# Side-chain swaps in a nanobody against a Sphingomonas HPt protein

The starting design is a nanobody modelled against a helical surface of an HPt domain-containing protein from Sphingomonas. All structures and binding changes here are computed by a model, and none is measured.

Target: MAEFEARMAVLRERFAVRARGDAGLVEAHARNGDRSALRDLCHALAGTAGMFGFSALGDAAGAVEDAVDEGVAEVQLQHLVTQLLAEVQRLPQGR

Starting nanobody: EVQLVESGGGVVQPGGSLRLSCAASGSGLSVQGAAWYRQAPGKQRELVALIASYGIKDSADSVKGRFTISRVNAKDTVYLQMNSLRPEDTALYYCYMYIRRRGVSEDYWGQGTLVTVSS

The two are predicted to dock like this:
């Protein structure tokens, strides 16, 4: 029981640290108009965030991924990216 | 509609090897990550190994160096290579996948495949 919970906490923290570190990449891809790189990063974020129970982050990343696939207008995409970045900031601080 | 099919379990001698596989069936699937869990008689289910899309790959200390999780990018299949097997590895091994379909992500579990390590 405690061992399993401790292992999962380590994995969640590792993910949170990596995702926080990638906030700059998300922002840069959006700024540079590199929708393909943005989509790929958001795809990975969405899946892993969901696996670890960060569902709000997962949903926000998934929404960006879907918006790129659907070819939505730049204004709408920037709104979704802003929401994603906000969810990244809400992740627990790592040690 | 989505089904996980495990295979590769069986009876093996100590020191032997087995390769478990788990395949997701269905259309429009995006396998986001996968894991293998095991449950030995009288024990709680424990995480054995995990692989995720965001560069996260991990395994339990008790199997580190002996078990390797992998996936084939072109297929919805995940493997667990189990080397240097010990009697304490005897358990029912469950495949777990986190799968995204049409904007919705859900957990899926296999039925389990039995691994018995005995002399």
């Amino acid at each position: 029981m405690a061992e399993f919970e401790a292992r999962m906490a380590v994995l969640r923290e590792r993910f949170a640290v990596r995702a926080r570190g990638d906030a700059g990449l998300v922002e840069a891809h959006a700024r540079n108009g590199d929708r393909s790189a943005l989509r790929d990063l958001c795809h990975a974020l969405a899946g892993t965030a969901g696996m670890f129970g960060f569902s709000a982050l997962g949903d926000a990343a998934g929404a960006v991924e879907d918006a790129v696939d659907e070819g939505v207008a730049e204004v709408q995409l920037q709104h979704l990216v802003t929401q994603l970045l906000a969810e990244v900031q809400r992740l627990p601080q790592g040690r | 509609e989505v089904q996980l099919v495990e295979s590769g379990g069986g009876v093996v001698q100590p020191g032997g090897s087995l390769r478990l596989s788990c395949a997701a069936s269905g259309s429009g699937l995006s396998v986001q990550g996968a894991a293998w869990y095991r449950q030995a008689p009288g024990k709680q289910r424990e995480l054995v190994a995990l692989i995720a899309s965001y560069g996260i790959k991990d395994s339990a200390d008790s199997v580190k160096g002996r078990f390797t999780i992998s996936r084939v990018n072109a297929k919805d299949t995940v493997y667990l290579q189990m080397n240097s097997l010990r009697p304490e590895d005897t358990a029912l091994y469950y495949c777990y996948m986190y799968i995204r379909r049409r904007g919705v992500s859900e957990d899926y579990w296999g039925q389990g495949t039995l691994v018995t390590v005995s002399s």

Numbering runs sequentially along each chain, with no antibody scheme.

The binder leans heavily on its CDR2 loop. Its Y54 lies among target F15, R18, A19, D22, A44, L45 and T48, while its L50 and I56 cover neighboring hydrophobic residues. From CDR3, binder Y96 and Y98 rest against target M51, and R100 pairs with target D66. The binder's framework reaches target F4 and R7.

Each candidate carries swaps in the binder and is compared with the parent sequence, the best design up to that point.

## L50->A/D58->S

Problem: What does L50->A/D58->S, in CDR2, do to the complex?

Solution: It is predicted to destabilize it severely, leaving no reliable pose. Binder L50 covers target L11, M51 and F52, and D58 forms a salt bridge with target R7. Alanine offers less hydrophobic surface and serine has no charge, but their effects cannot be separated here.

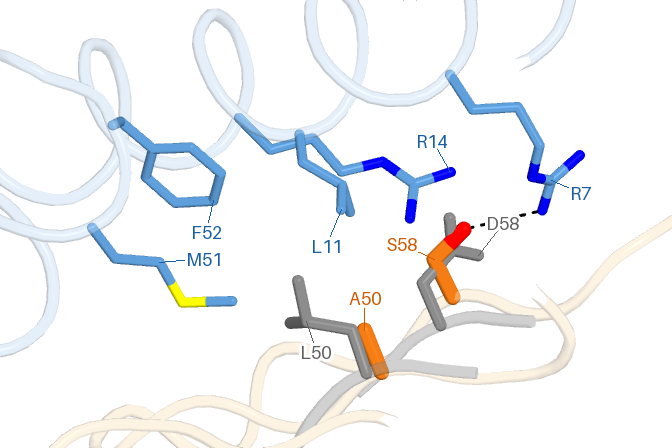
L50->A/D58->S near target R7, L11, M51 and F52, with old side chains gray, new ones orange and target residues blue. These views use one predicted model apiece and draw its polar contacts as dashes; only those that persist from model to model count as bonds in the text.

## G103->L

Problem: How does G103->L fare in CDR3?

Solution: It is predicted to be neutral. The glycine only grazes target D66, and leucine finds no lasting partner. Binder D61 loses its salt bridge to target R7, among other distant changes, with little net effect. The parent sequence stays.

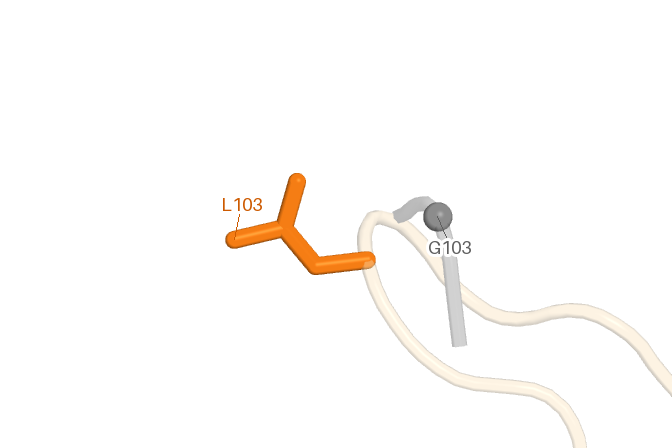
G103->L, with the old binder laid onto the new pose and no target residue near enough to draw.

## Y54->S/I56->G

Problem: What follows from Y54->S/I56->G in CDR2?

Solution: Computed binding goes down sharply, and the model cannot place the binder with confidence. Y54 fills a broad site and hydrogen-bonds to target D22 and the R18 backbone, while I56 touches target F15 and F52. Shrinking both probably leaves this surface uncovered.

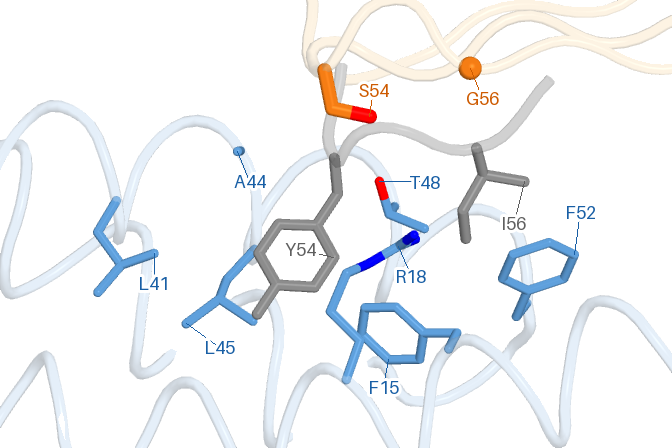
Y54->S/I56->G beside target F15, R18, L45, T48 and F52.

## Q32->I/G103->S

Problem: How does Q32->I/G103->S, spanning CDR1 and CDR3, compare?

Solution: It is predicted to be highly advantageous and becomes the parent sequence. Binder Q32 hydrogen-bonds to the backbone of target G47; isoleucine gives that up but lies against both G47 and T48. S103 still only brushes target D66. Binder S30 gains a hydrogen bond to target H43 and A52 reaches target M51, though some CDR2 contacts lapse. A nonpolar branch plausibly suits the helix surface exposed at G47, but neither swap is tested alone.

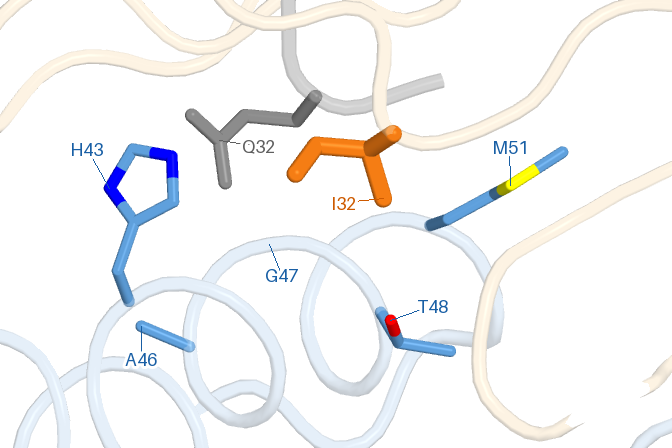
Q32->I near target H43, G47, T48 and M51.

## G33->K/R100->Y

Problem: What happens with G33->K in CDR1 and R100->Y in CDR3?

Solution: The candidate is far less likely to bind, by the model, and its placement is uncertain. In the current parent sequence, R100 lies along target H43 and forms a salt bridge with E65, which tyrosine cannot do. Lysine may also crowd target M51, which G33 just reaches.

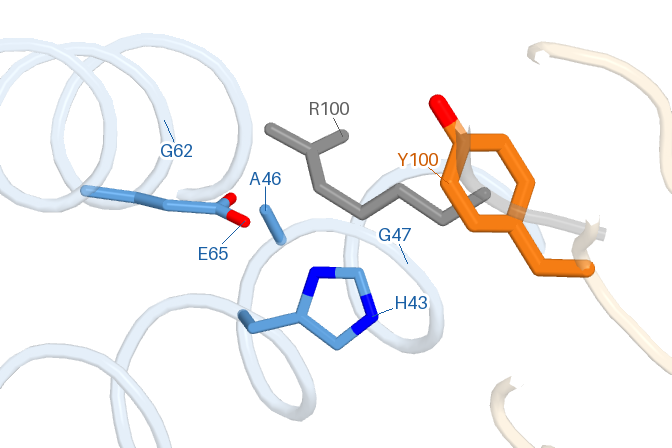
R100->Y near target H43 and E65.

## Y98->R/S103->G

Problem: What is the effect of Y98->R/S103->G, both in CDR3?

Solution: The pair is predicted to be very damaging, and no dependable pose emerges. Binder Y98 covers target G47, G50 and M51, an uncharged patch that may suit a ring better than arginine. S103 has only a marginal contact, but the swaps are not separated here.

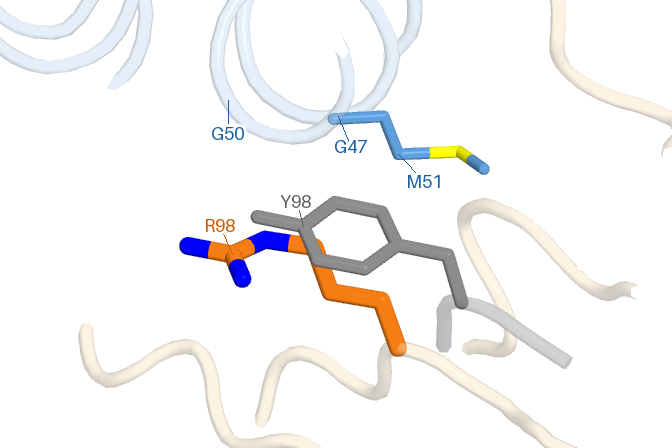
Y98->R beside target G47, G50 and M51.

## R100->L

Problem: What does R100->L do by itself?

Solution: Computed binding falls steeply, with no trustworthy pose. Leucine is shorter than arginine and cannot pair with target E65. Tyrosine is also uncharged, so both candidates fit a need for a long, positive side chain beside target H43 and E65.

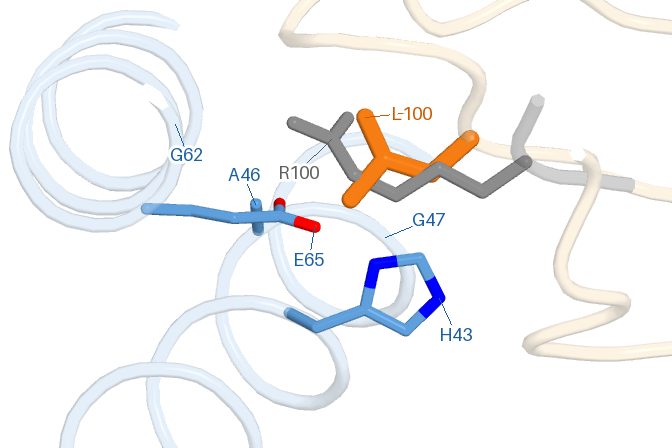
R100->L near target H43 and E65.

## S53->N

Problem: How does the model judge S53->N in CDR2?

Solution: The swap is predicted to be beneficial and is carried forward. Serine scarcely reaches target T48, whereas asparagine rests against it and forms a hydrogen bond. Binder I32 also gains contact with target M51. The longer polar side chain probably closes a small gap.

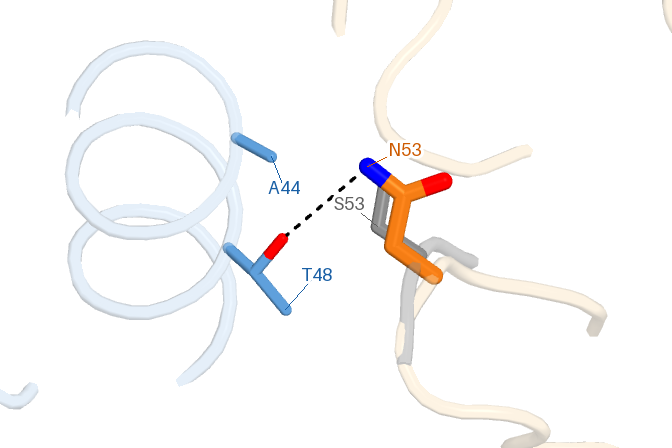
S53->N near target A44 and T48.

## E106->T

Problem: Does E106->T, in CDR3, change anything?

Solution: It is predicted to be deleterious, so the parent sequence stays. Neither side chain holds a steady contact with the target. The hydrogen bond from binder N53 to target T48 disappears, but the contacts do not explain how the swap causes this.

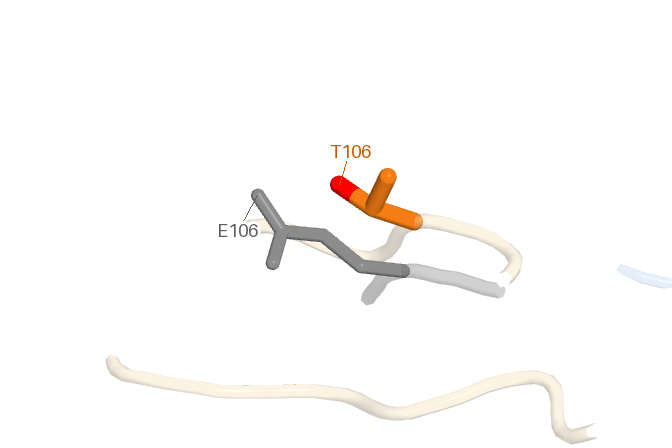
E106->T, with no target residue near enough to draw.

## A52->R/Y54->H

Problem: What comes of A52->R/Y54->H in CDR2?

Solution: The swaps are predicted to destabilize the complex greatly, and its geometry becomes uncertain. Binder A52 sits against target M51 and F52, where a long, charged residue may not fit. Histidine keeps a ring at 54 but lacks tyrosine's reach toward target D22. Either could be responsible.

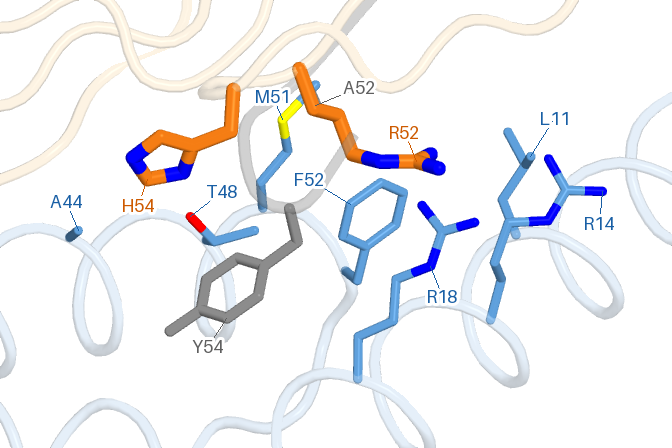
A52->R/Y54->H, laid onto the earlier design's pose, near target R18, T48, M51 and F52.

## G33->M/G55->Y

Problem: How does G33->M/G55->Y, in CDR1 and CDR2, turn out?

Solution: Computed binding goes down a long way, and the model settles on no pose. Binder G33 skims target M51, and the G55 backbone hydrogen-bonds to target R18. Large side chains could clash or distort loops that rely on glycine's flexibility.

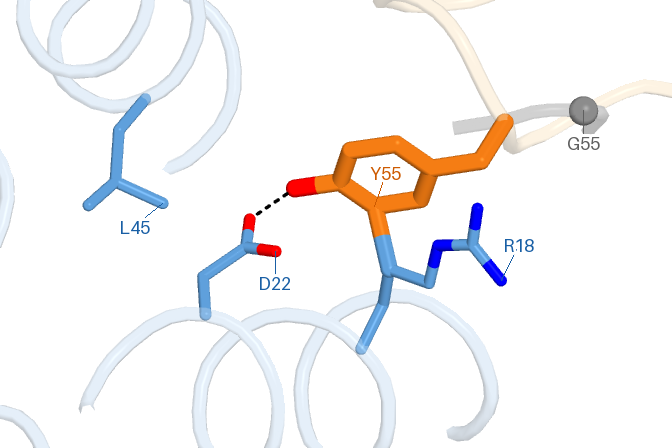
G55->Y near target R18, D22 and L45.

## Y98->R

Problem: What does Y98->R do with S103 left in place?

Solution: It is predicted to be severely damaging, with no reliable placement. This swap alone is enough for a large loss. Target G50 has no side chain, so a flat ring can lie close to it and to M51, a fit that flexible, charged arginine probably cannot match.

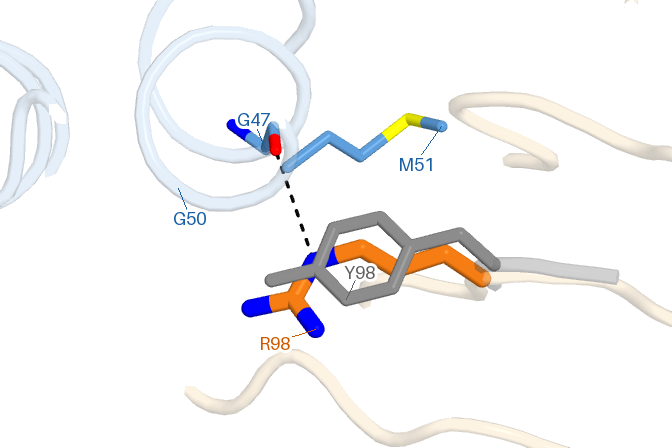
Y98->R beside target G47, G50 and M51.

## N53->D/Y98->L

Problem: How do N53->D in CDR2 and Y98->L in CDR3 fare together?

Solution: The candidate is much less likely to bind, by the model, and lacks a credible pose. Aspartate puts a charge where N53 hydrogen-bonds to target T48. Leucine is hydrophobic but offers no flat face to target G50 and M51. Shape may matter at 98, although the second swap clouds that inference.

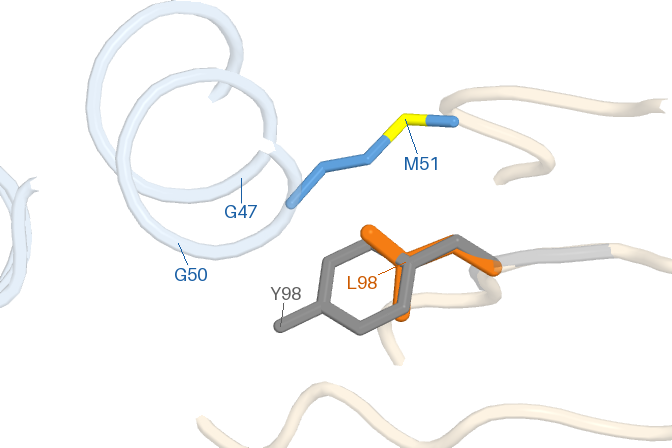
Y98->L, laid onto the earlier design's pose, near target G47, G50 and M51.

## Y96->L/Y98->A

Problem: What is the result of Y96->L/Y98->A in CDR3?

Solution: The pair is predicted to be strongly deleterious, and the pose is unresolved. Binder Y96 now only grazes target M51, while Y98 covers both M51 and G50. Removing both rings probably leaves that patch bare.

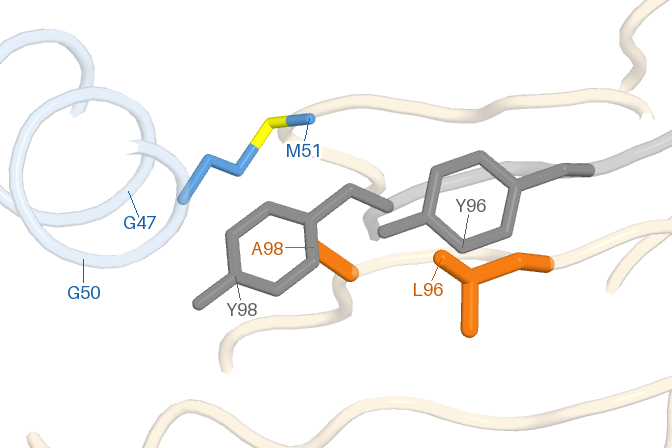
Y96->L/Y98->A near target G47, G50 and M51.

## Y54->R/S59->V

Problem: Where does Y54->R/S59->V, in CDR2, leave the design?

Solution: Computed binding drops heavily, and the binder has no settled position. Arginine might pair with target D22, but would bring a like charge near R18 and remove the ring from F15 and L45. Binder S59 bonds to target R7 through its backbone, which valine could in principle preserve. Suspicion falls on position 54, without proof.

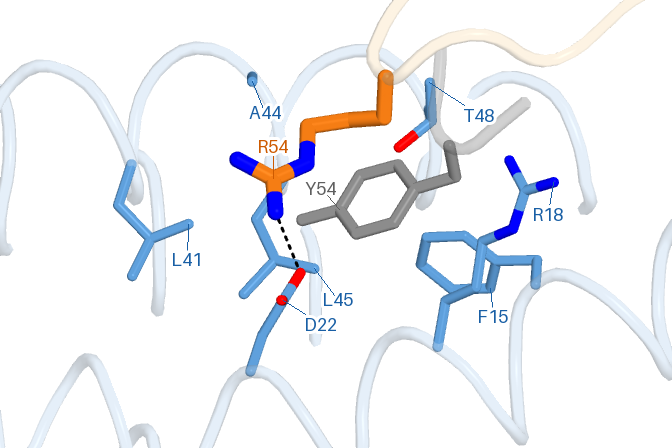
Y54->R among target F15, R18, D22, L45 and T48.

## D58->Q/Y98->E

Problem: What do D58->Q in CDR2 and Y98->E in CDR3 bring?

Solution: They are predicted to destabilize the complex badly, leaving its arrangement in doubt. Glutamine cannot keep the salt bridge to target R7, and glutamate brings a charge to target G50 and M51. The result fits the other replacements of binder Y98, so it says little about position 58.

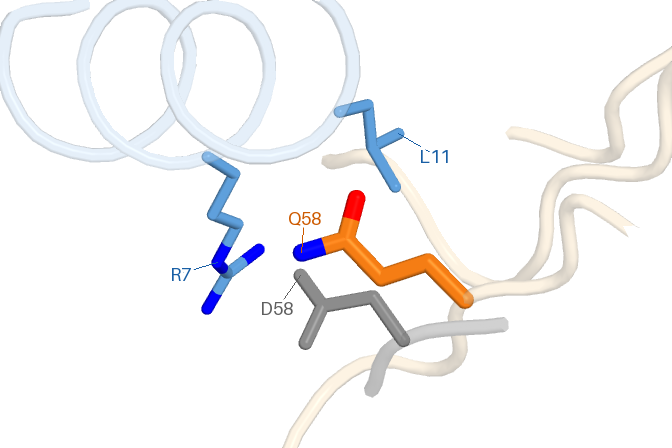
D58->Q near target R7 and L11.

## I56->L/D58->S

Problem: How does I56->L/D58->S, in CDR2, compare?

Solution: Computed binding goes up, and this becomes the parent sequence. Binder L56 keeps target F15 and F52 while trading L11 for R14. S58 still touches target L11 but gives up the R7 salt bridge, which thus appears dispensable. The backbone of binder D61 gains a hydrogen bond to target E3, while N53 loses its bond to target T48 and Y54 leaves target A19. The loop may be seated better, though neither swap can take sole credit.

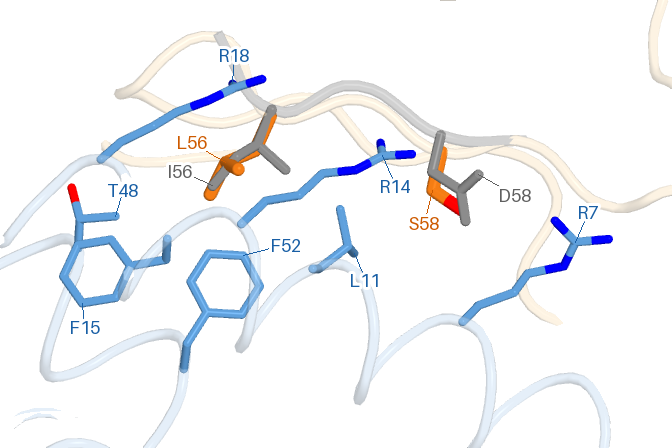
I56->L/D58->S near target R7, L11, R14, F15 and F52.

## Y98->R/S103->G

Problem: How does Y98->R/S103->G behave in this new parent sequence?

Solution: It is predicted to be highly deleterious, again without a dependable pose. The ring over target G50 and M51 is removed. Binder S103 now hydrogen-bonds to target D66, so glycine may carry a cost of its own.

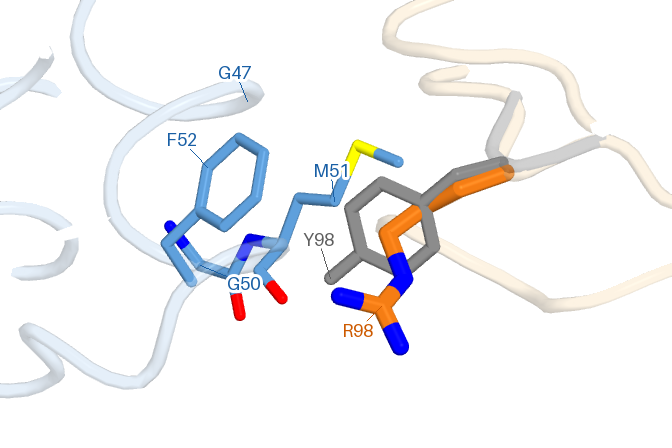
Y98->R, laid onto the earlier design's pose, near target G47, G50, M51 and F52.

## Y98->R

Problem: And Y98->R alone, in the same parent sequence?

Solution: The candidate is far less likely to bind, by the model. This time a pose is found, with arginine still against target G50 and M51, although binder I32 loses M51. Touching the same residues apparently does not reproduce the fit of the ring.

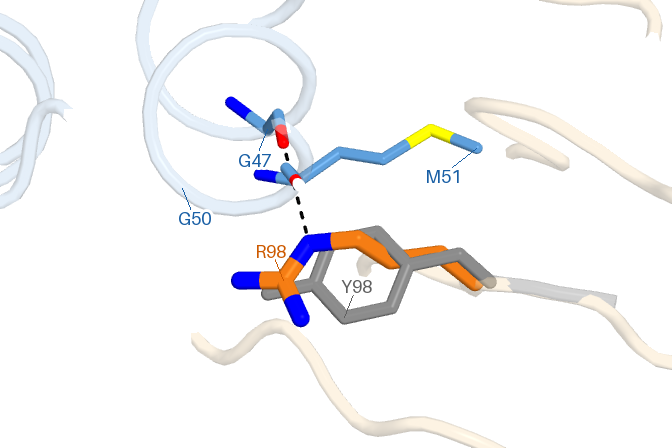
Y98->R beside target G47, G50 and M51.

## What this target wants from a binder

The best design carries Q32->I/S53->N/I56->L/D58->S/G103->S. It has a confidently modelled interface and is predicted to bind far better than the start.

Final nanobody: EVQLVESGGGVVQPGGSLRLSCAASGSGLSVIGAAWYRQAPGKQRELVALIANYGLKSSADSVKGRFTISRVNAKDTVYLQMNSLRPEDTALYYCYMYIRRRSVSEDYWGQGTLVTVSS

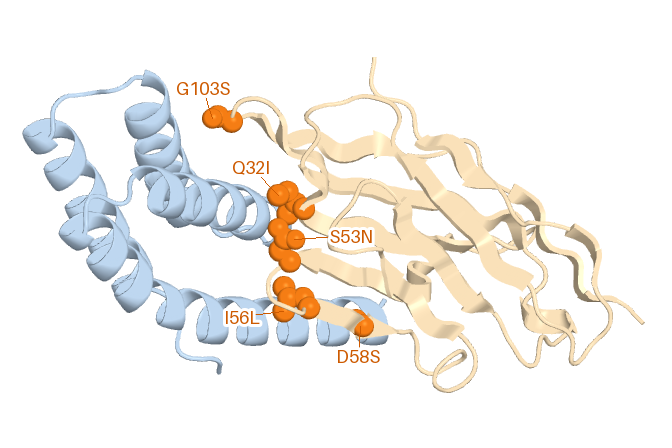
The final complex, with the target pale blue, the binder pale orange and side chains that differ from the start as orange spheres.

The predictions favor tyrosine at binder position 98, over target G50 and M51, and arginine at 100, reaching target H43 and E65. Single swaps support both. They also favor tyrosine at 54, lying among target F15, R18, L45 and T48 and bonding to D22, though it is only ever replaced alongside another residue.

Around these, the model prefers nonpolar binder residues: I32 against target G47, T48 and M51, L50 against L11, a small A52 against M51 and F52, and L56 against R14, F15 and F52. At the edges, binder S30 and S103 hydrogen-bond to target H43 and D66, and serine serves at 58 without a salt bridge. Asparagine at 53 is favored when introduced, although its hydrogen bond does not persist.

The predictions argue against losing either tyrosine ring at binder 54 or 98, removing the charge at 100, or swapping E106 for threonine. On the weaker evidence of paired swaps, they also discourage shrinking L50 and adding bulk at 33, 52 or 55.